Designing a minibinder for methionine–tRNA ligase

The target is methionine–tRNA ligase from Candidatus Roizmanbacteria, possibly a single domain of it: MDKNTIGFKDFEKLDLRIGEVKDATPVEGSRKLMMLTVDFGTYREPATILAGILEIYNKEDVVGKKFIFVANLEPKEMAGALSNGMMLAADVENEPFLLEVPQKLANGSQVC

The starting binder is: SSELELLASYIRKVLEKGDAKEEATRKQLERLLAEVEAYMKNPGVDSSAVIAETKDVLDDVWER

The predicted pose of the binder on its target:
């Protein structure tokens, strides 16, 4: 199902950043949510971000690795925790697959 | 069990905040809350099916 065409000004609203996962813990009472601590370098303070990846990935699969995040979403309460962003992943048959980026990329780097 | 208490608290928060946007989902959560609360009053009765369904519905709400 296709989404409507947008202008560049709509894309510009997204703050897409390289983040490094420093910690990841399963969320109590959820089968899918993992609570990530994400480091954005000097761009901003570390963020707590919840991601529905637990059915496919564990802590060791993500900690120390770098990914693309939306850094400017409104905070959302999920399972008693506050999520301050979104991890980008490929949706393949309704399962999330992570898109790891090179280690040489600095935390907090802009993605456009 | 403490898991039933946790899930009941999650359901209440979701309903209070209006995070279940579809009426069907909201009705489902209201039924699940009643069932979870009933199992809390009857320790020793197997609640695994209600726990599993509750987690599925909550995860779907949070992932939207």
């Amino acid at each position: 199902m296709d989404k409507n065409t947008i202008g560049f000004k709509d894309f510009e609203k997204l703050d897409l950043r390289i983040g490094e996962v420093k910690d990841a813990t399963p969320v109590e009472g959820s089968r899918k949510l993992m609570m990530l601590t994400v480091d954005f370098g000097t761009y901003r303070e570390p963020a707590t971000i919840l991601a529905g990846i637990l059915e496919i990935y564990n802590k060791e699969d993500v900690v120390g690795k770098k990914f693309i995040f939306v850094a400017n979403l409104e905070p959302k309460e999920m399972a008693g925790a506050l999520s301050n962003g979104m991890m980008l992943a490929a949706d393949v048959e309704n399962e999330p697959f992570l898109l790891e980026v090179p280690q040489k990329l600095a935390n907090g780097s802009q993605v456009c | 069990s403490s898991e039933l208490e946790l899930l009941a608290s999650y359901i209440r928060k979701v309903l209070e905040k209006g995070d279940a946007k579809e009426e069907a989902t909201r009705k489902q959560l209201e039924r699940l809350l009643a069932e979870v609360e009933a199992y809390m009053k009857n320790p020793g009765v197997d609640s695994s099916a209600v726990i599993a369904e509750t987690k599925d519905v909550l995860d779907d709400v949070w992932e939207r």

All structures and binding effects described here come from computation rather than measurement.

1. What do K13E, D56R and D59Y do to the starting binder? Predicted affinity is far lower. Binder Lys13 and Asp56 form salt bridges with target Glu77 and Arg31, while binder Asp59 hydrogen-bonds to target Ser30 and the Arg31–Lys32 backbone. The variant cannot be placed reliably, plausibly because the charge reversals turn attraction into repulsion and tyrosine crowds the loop.

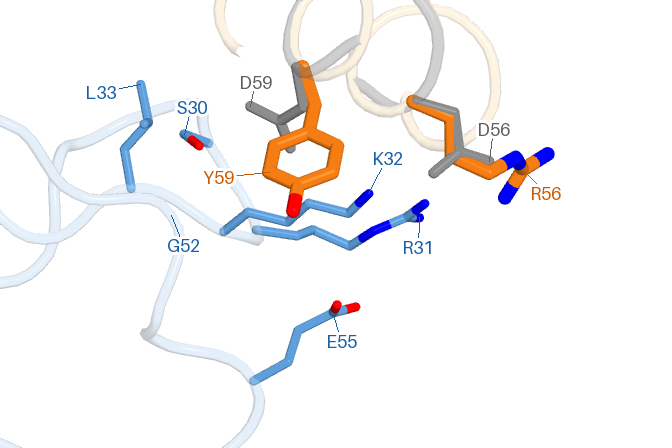
D59Y and D56R, overlaid on the earlier pose near target Ser30, Arg31 and Lys32, with old side chains gray, new ones orange and the target blue. In every panel, a dashed line is a polar contact in that particular model; some don't hold up in repeat predictions, and the text doesn't count them.

2. How do L6F, D19S and E63Q fare? They come out far behind in the prediction, with no dependable pose. In the starting design, Leu6 rests against target Glu28, loop residue Asp19 grazes target Glu77, and Glu63 pairs with target Lys32. Added bulk or lost charge could be responsible.

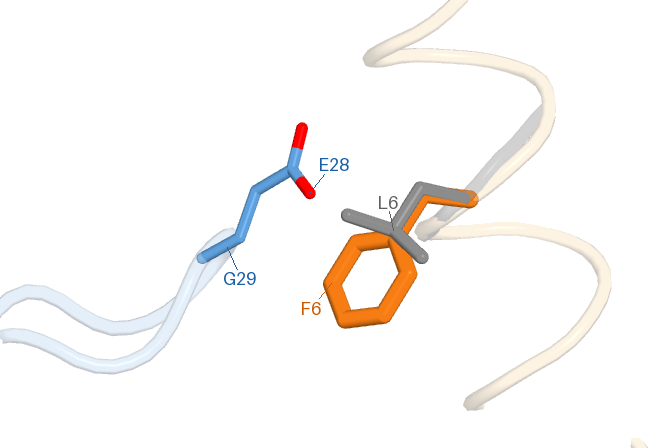
L6F on the earlier pose, beside target Glu28 and Gly29.

3. What about Y10R, D19E and A52E? This variant is predicted to bind worse. In the first helix, Arg10 keeps tyrosine's hydrogen bonds to the backbone of target Glu28 and Ala79 but loses its packing on Gly29, a possible cost. Binder positions 19 and 52 remain marginal to the interface.

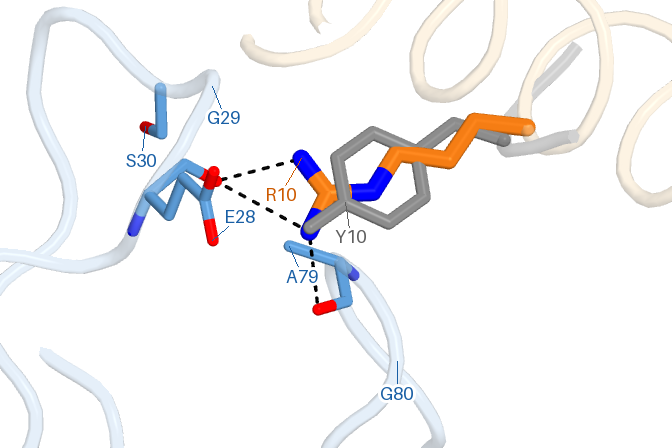
Y10R near target Glu28, Gly29 and Ala79.

4. Suppose the mutations are L6E, D56V and E63F? They are computed to be very unfavorable, and the binding geometry is uncertain. The first puts an acid where leucine meets target Glu28, inviting repulsion. The others remove the third helix's acidic partners for target Arg31 and Lys32.

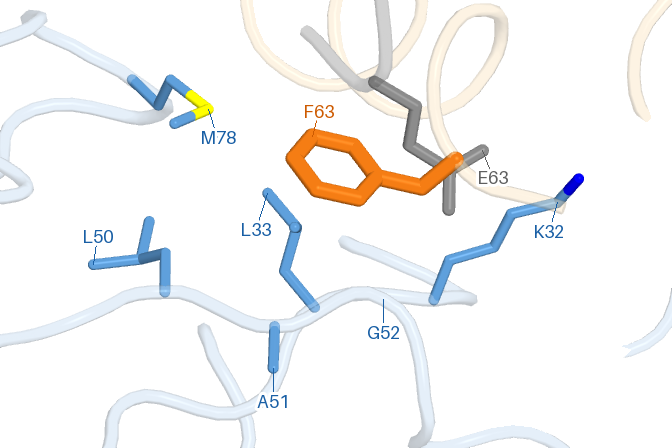
E63F near target Lys32, Leu33 and Met78.

5. What follows from L6F, K13L and D56T? The variant is predicted to bind much worse and finds no convincing placement. Leucine and threonine cannot sustain the salt bridges to target Glu77 and Arg31. Phenylalanine again accompanies a setback, but its own effect is not isolated.

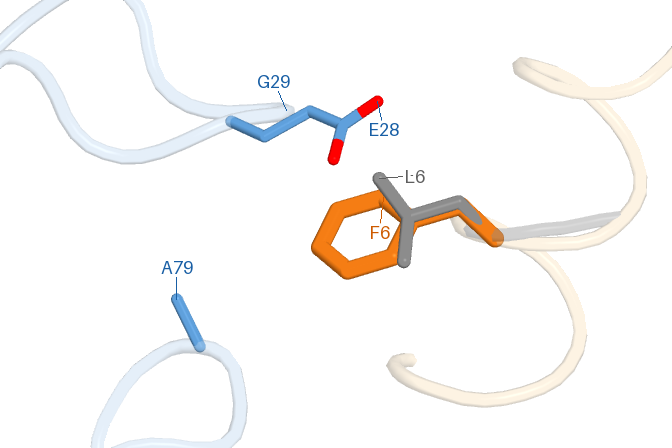
L6F on the earlier pose, near target Glu28, Gly29 and Ala79.

6. And L6R, Y10Q and E63S? These are predicted to be very harmful. Arginine might seem suited to target Glu28, but the variant also gives up the Tyr10 ring over target Gly29 and Ala79, and the salt bridge to Lys32. No trustworthy pose emerges to show which matters.

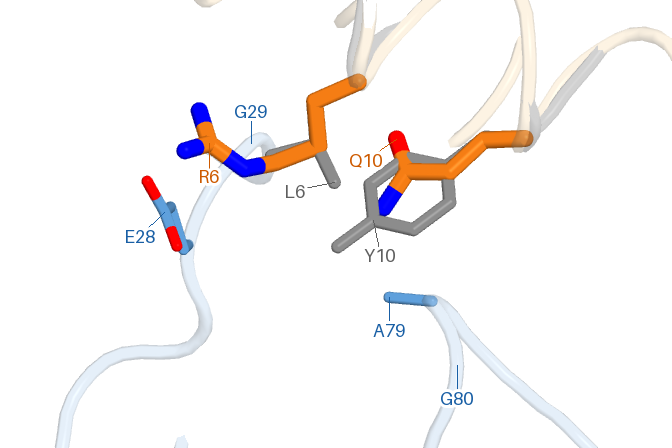
Y10Q and L6R on the earlier pose, near target Glu28, Gly29 and Ala79.

7. How does the binder respond to K13S, K17N and A52D? Predicted affinity is higher, and this variant becomes the working design. Ser13 and Asn17 hydrogen-bond to target Glu77 in place of the lysines' salt bridges. Where alanine only brushed target Arg31, Asp52 adds packing, a backbone hydrogen bond and a salt bridge. Binder Arg64 loses its backbone hydrogen bond with target Lys76. The new charge pair may help, as may shorter side chains with less freedom to lose on binding.

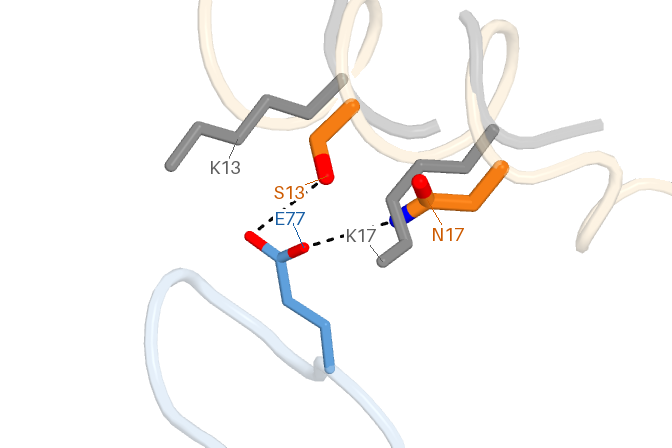
K13S and K17N beside target Glu77.

8. Where do K55S, D59E and W62F take the working design? It falls far behind in the prediction and has no reliable pose. Binder Lys55 lies against target Gly29 and Arg31, and Trp62 covers Leu33, Met78 and Ala79, so smaller replacements may leave gaps. Glutamate keeps Asp59's charge but may be too long for its hydrogen bonds.

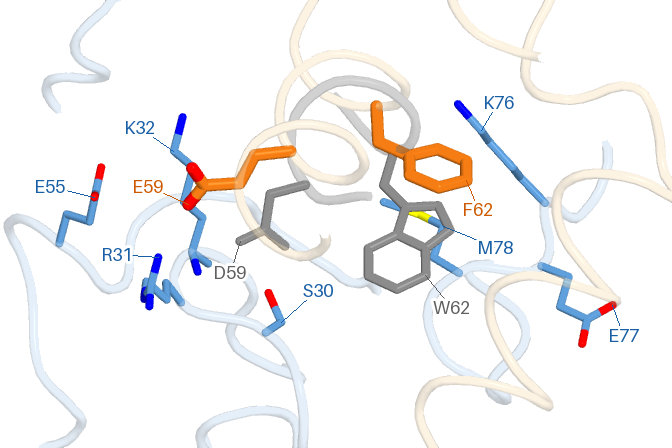
D59E and W62F on the earlier pose, near target Ser30, Arg31, Lys32 and Met78.

9. What is the effect of L6I, Y10N and K55Y? The variant is predicted to bind better and takes over as the working design. Ile6 still rests on target Glu28. Asn10 keeps only the packing on target Ala79, while Tyr55 lies along Gly29, Ser30 and Arg31, adding Ser30 to what lysine covered. Target Arg31 loses its salt bridge with binder Asp56 and its packing with Asp52. A broad, uncharged ring beside this basic loop may outweigh those losses.

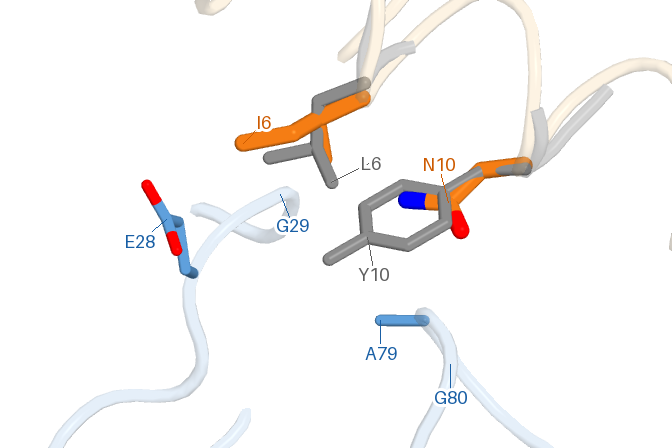
Y10N and L6I near target Glu28, Gly29 and Ala79.

10. How about L7S, N10P and D52Y? Predicted affinity is much lower, and the pose is unresolved. Binder Leu7 only skims target Gly29, but proline at the Ala79 contact may distort the first helix, and tyrosine cannot replace Asp52's salt bridge to target Arg31.

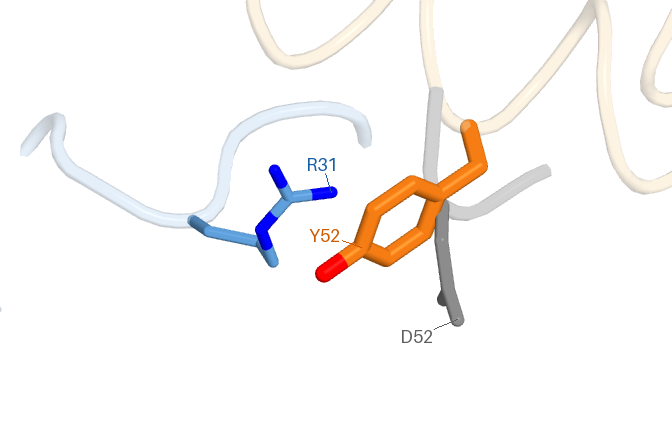
D52Y beside target Arg31.

11. What happens with N10Y, D60E and R64S? They are computed to be strongly unfavorable. Yet Tyr10 regains its hydrogen bonds to the backbone of target Glu28 and Ala79 and its packing on Gly29. Binder Ser64 and Trp62 gain backbone hydrogen bonds with target Lys76, while position 60 has no stable contact before or after. These contacts do not explain the result.

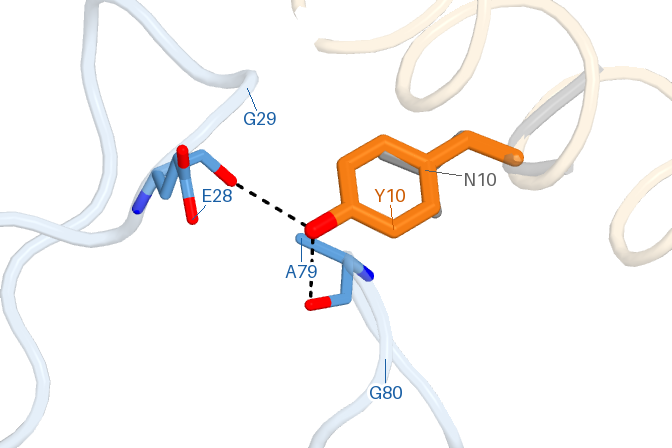
N10Y near target Glu28, Gly29 and Ala79.

12. What comes of Q28R, E63A and R64Q? The variant comes out ahead in the prediction and is the new working design. Binder position 28, in the second helix, stays clear of the target. Ala63 gives up the salt bridge to target Lys32, and Gln64 loses a faint touch on Lys76. The benefit has no evident source in these contacts, though Glu63's salt bridge is dispensable here.

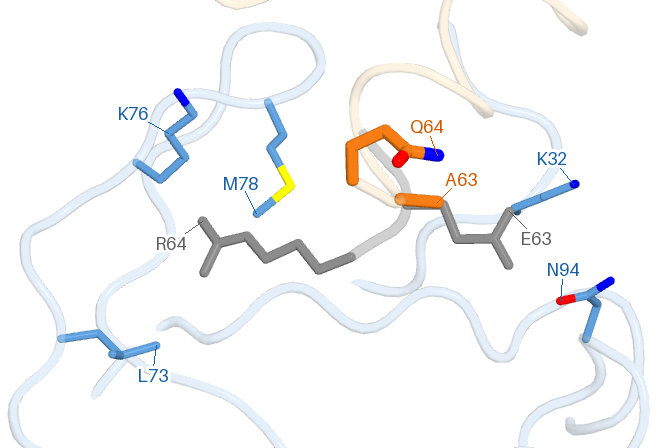
E63A and R64Q near target Lys32, Lys76 and Met78.

13. How do N10V, D19W and D52F compare? Predicted binding is far worse, with no secure placement. Valine replaces the asparagine against target Ala79, and tryptophan adds bulk to a loop that grazes target Lys76 and Glu77. Phenylalanine removes the charge paired with target Arg31, a plausible cost.

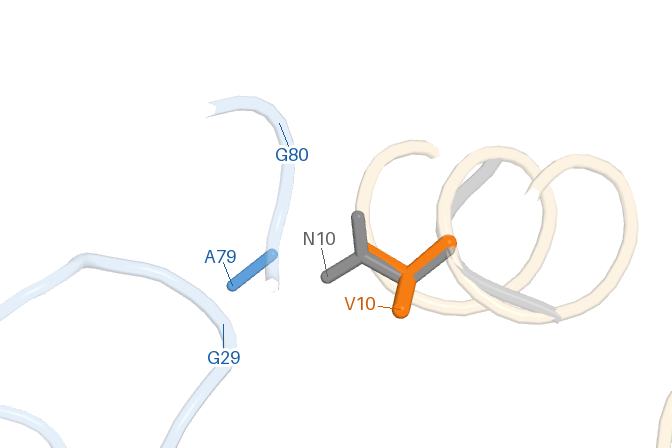
N10V on the earlier pose, near target Gly29, Ala79 and Gly80.

14. Next, what of L7T, N10H and D19S? They are predicted to be highly harmful, leaving the pose in doubt. Binder Leu7 and Asp19 are peripheral to the interface, so histidine may fit poorly against target Ala79, although threonine could also weaken the first helix.

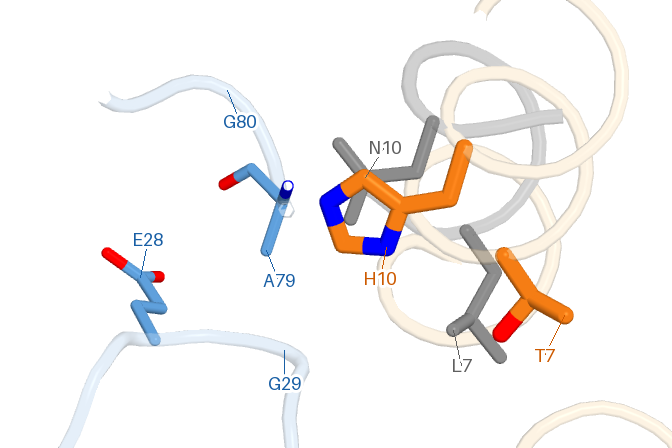
N10H and L7T near target Glu28, Gly29 and Ala79.

15. What do N10F, D52A and Y55K bring? Predicted affinity drops sharply. Phe10 packs on target Gly29 as well as Ala79, binder Leu7 reaches Gly29, and Asp56 recovers its salt bridge with target Arg31. However, Ala52 loses Arg31, and Lys55 touches only Gly29. This suggests that Asp52 and Tyr55 hold the loop better, though Phe10 may share responsibility.

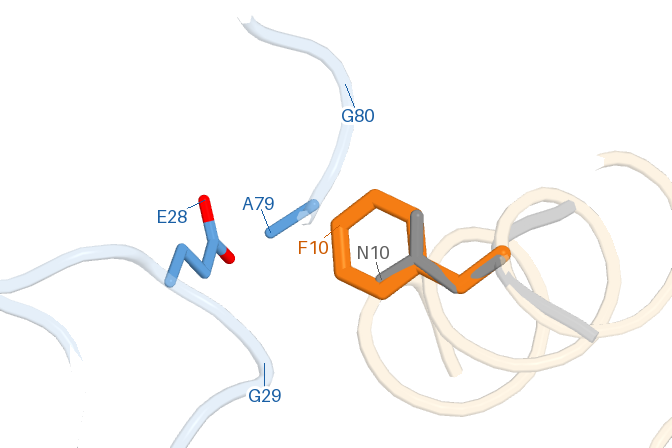
N10F near target Glu28, Gly29 and Ala79.

16. How does a variant with N17H, Y55L and D59W do? It lands far behind in the prediction and cannot be positioned with confidence. Histidine alters the hydrogen-bond partner of target Glu77, and leucine offers the Gly29–Arg31 stretch less surface. Tryptophan probably cannot reproduce Asp59's bonds to target Ser30 and the Arg31 backbone.

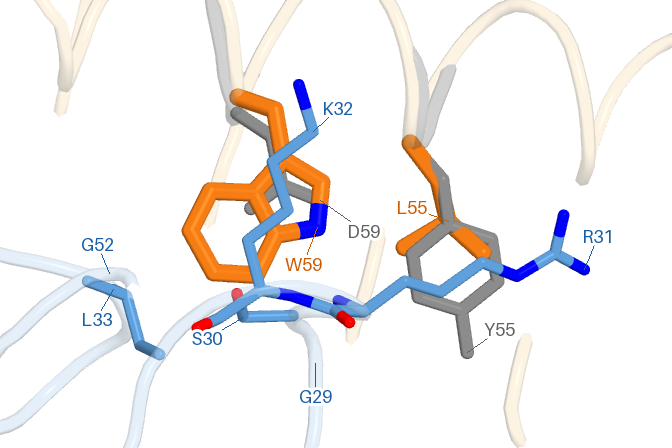
D59W and Y55L on the earlier pose, along target Gly29, Ser30, Arg31 and Lys32.

17. What if the third helix carries D52F, Y55W and D59L? This is computed to be very unfavorable, without a credible pose. Position 55 stays aromatic, but the aspartates that bond to target Ser30 and Arg31 become hydrophobic, which probably leaves those polar groups unsatisfied.

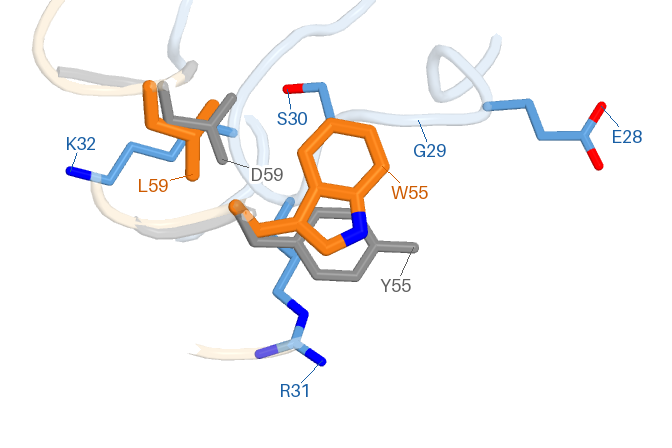
D59L and Y55W on the earlier pose, along target Gly29, Ser30, Arg31 and Lys32.

18. And the chemically conservative D52E, D59N and W62F? The variant is predicted to bind far worse, and its placement is uncertain. Glutamate lengthens the partner of target Arg31, asparagine removes the charge near Ser30, and phenylalanine shrinks the ring over Leu33 and Met78. Exact size and charge may matter here.

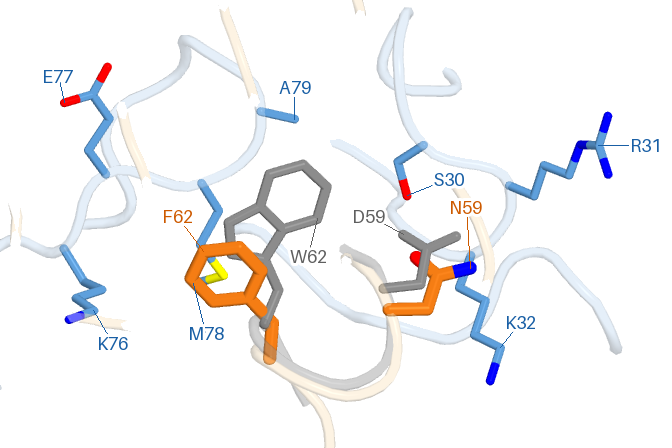
W62F and D59N on the earlier pose, near target Ser30, Arg31, Lys32 and Met78.

19. What do S9A, E35I and A38K change? Predicted affinity is far lower. None of these positions in the first and second helices holds a lasting target contact before or after, so the interface offers no explanation. An effect on the binder's own fold is conceivable.

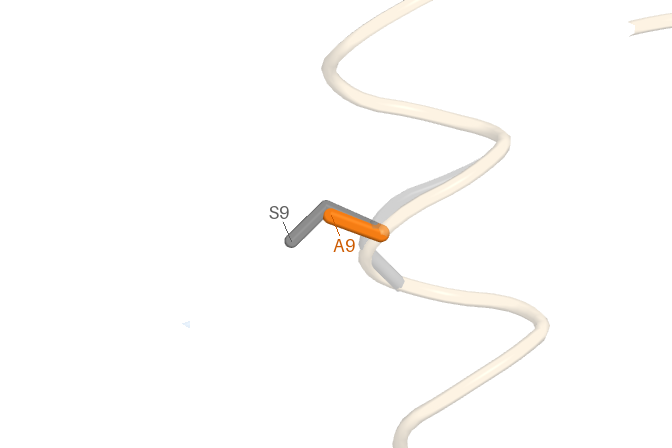
S9A, with no target residue close enough to be drawn.

The best design overall is variant 12, which combines the mutations of variants 7, 9 and 12 and is predicted to bind far better than the start: SSELEILASNIRSVLENGDAKEEATRKRLERLLAEVEAYMKNPGVDSSAVIDETYDVLDDVWAQ

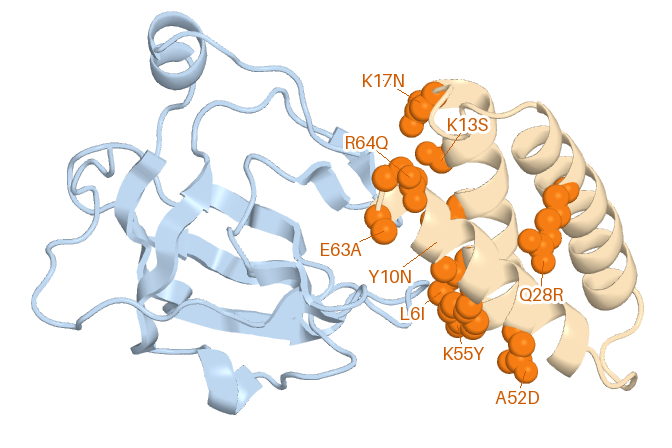
The final complex, with the target pale blue, the binder pale orange and side chains that differ from the start as orange spheres.

Against the target's Gly29–Lys32 loop, the predictions favor short acids around an aromatic ring. In the confidently modelled final interface, binder Asp52 pairs with Arg31, Tyr55 lies along Gly29 to Arg31, Asp59 hydrogen-bonds to Ser30 and the Arg31 backbone, and Asp60 pairs with Lys32. The large ring of binder Trp62 covers the hydrophobic patch of Leu33, Met78 and Ala79.

On the first helix, they favor compact side chains: Ile6 against target Glu28, Asn10 against Ala79, and polar Ser13 and Asn17 bonding to Glu77. The original salt bridges from binder positions 13, 17, 56 and 63 are not required.

The predictions disfavor replacing Asp59 or, once present, Asp52, as well as shrinking Trp62 and exchanging Asn10 for a ring or valine. Because mutations always come in groups, these preferences describe combinations, and none is established for a single residue.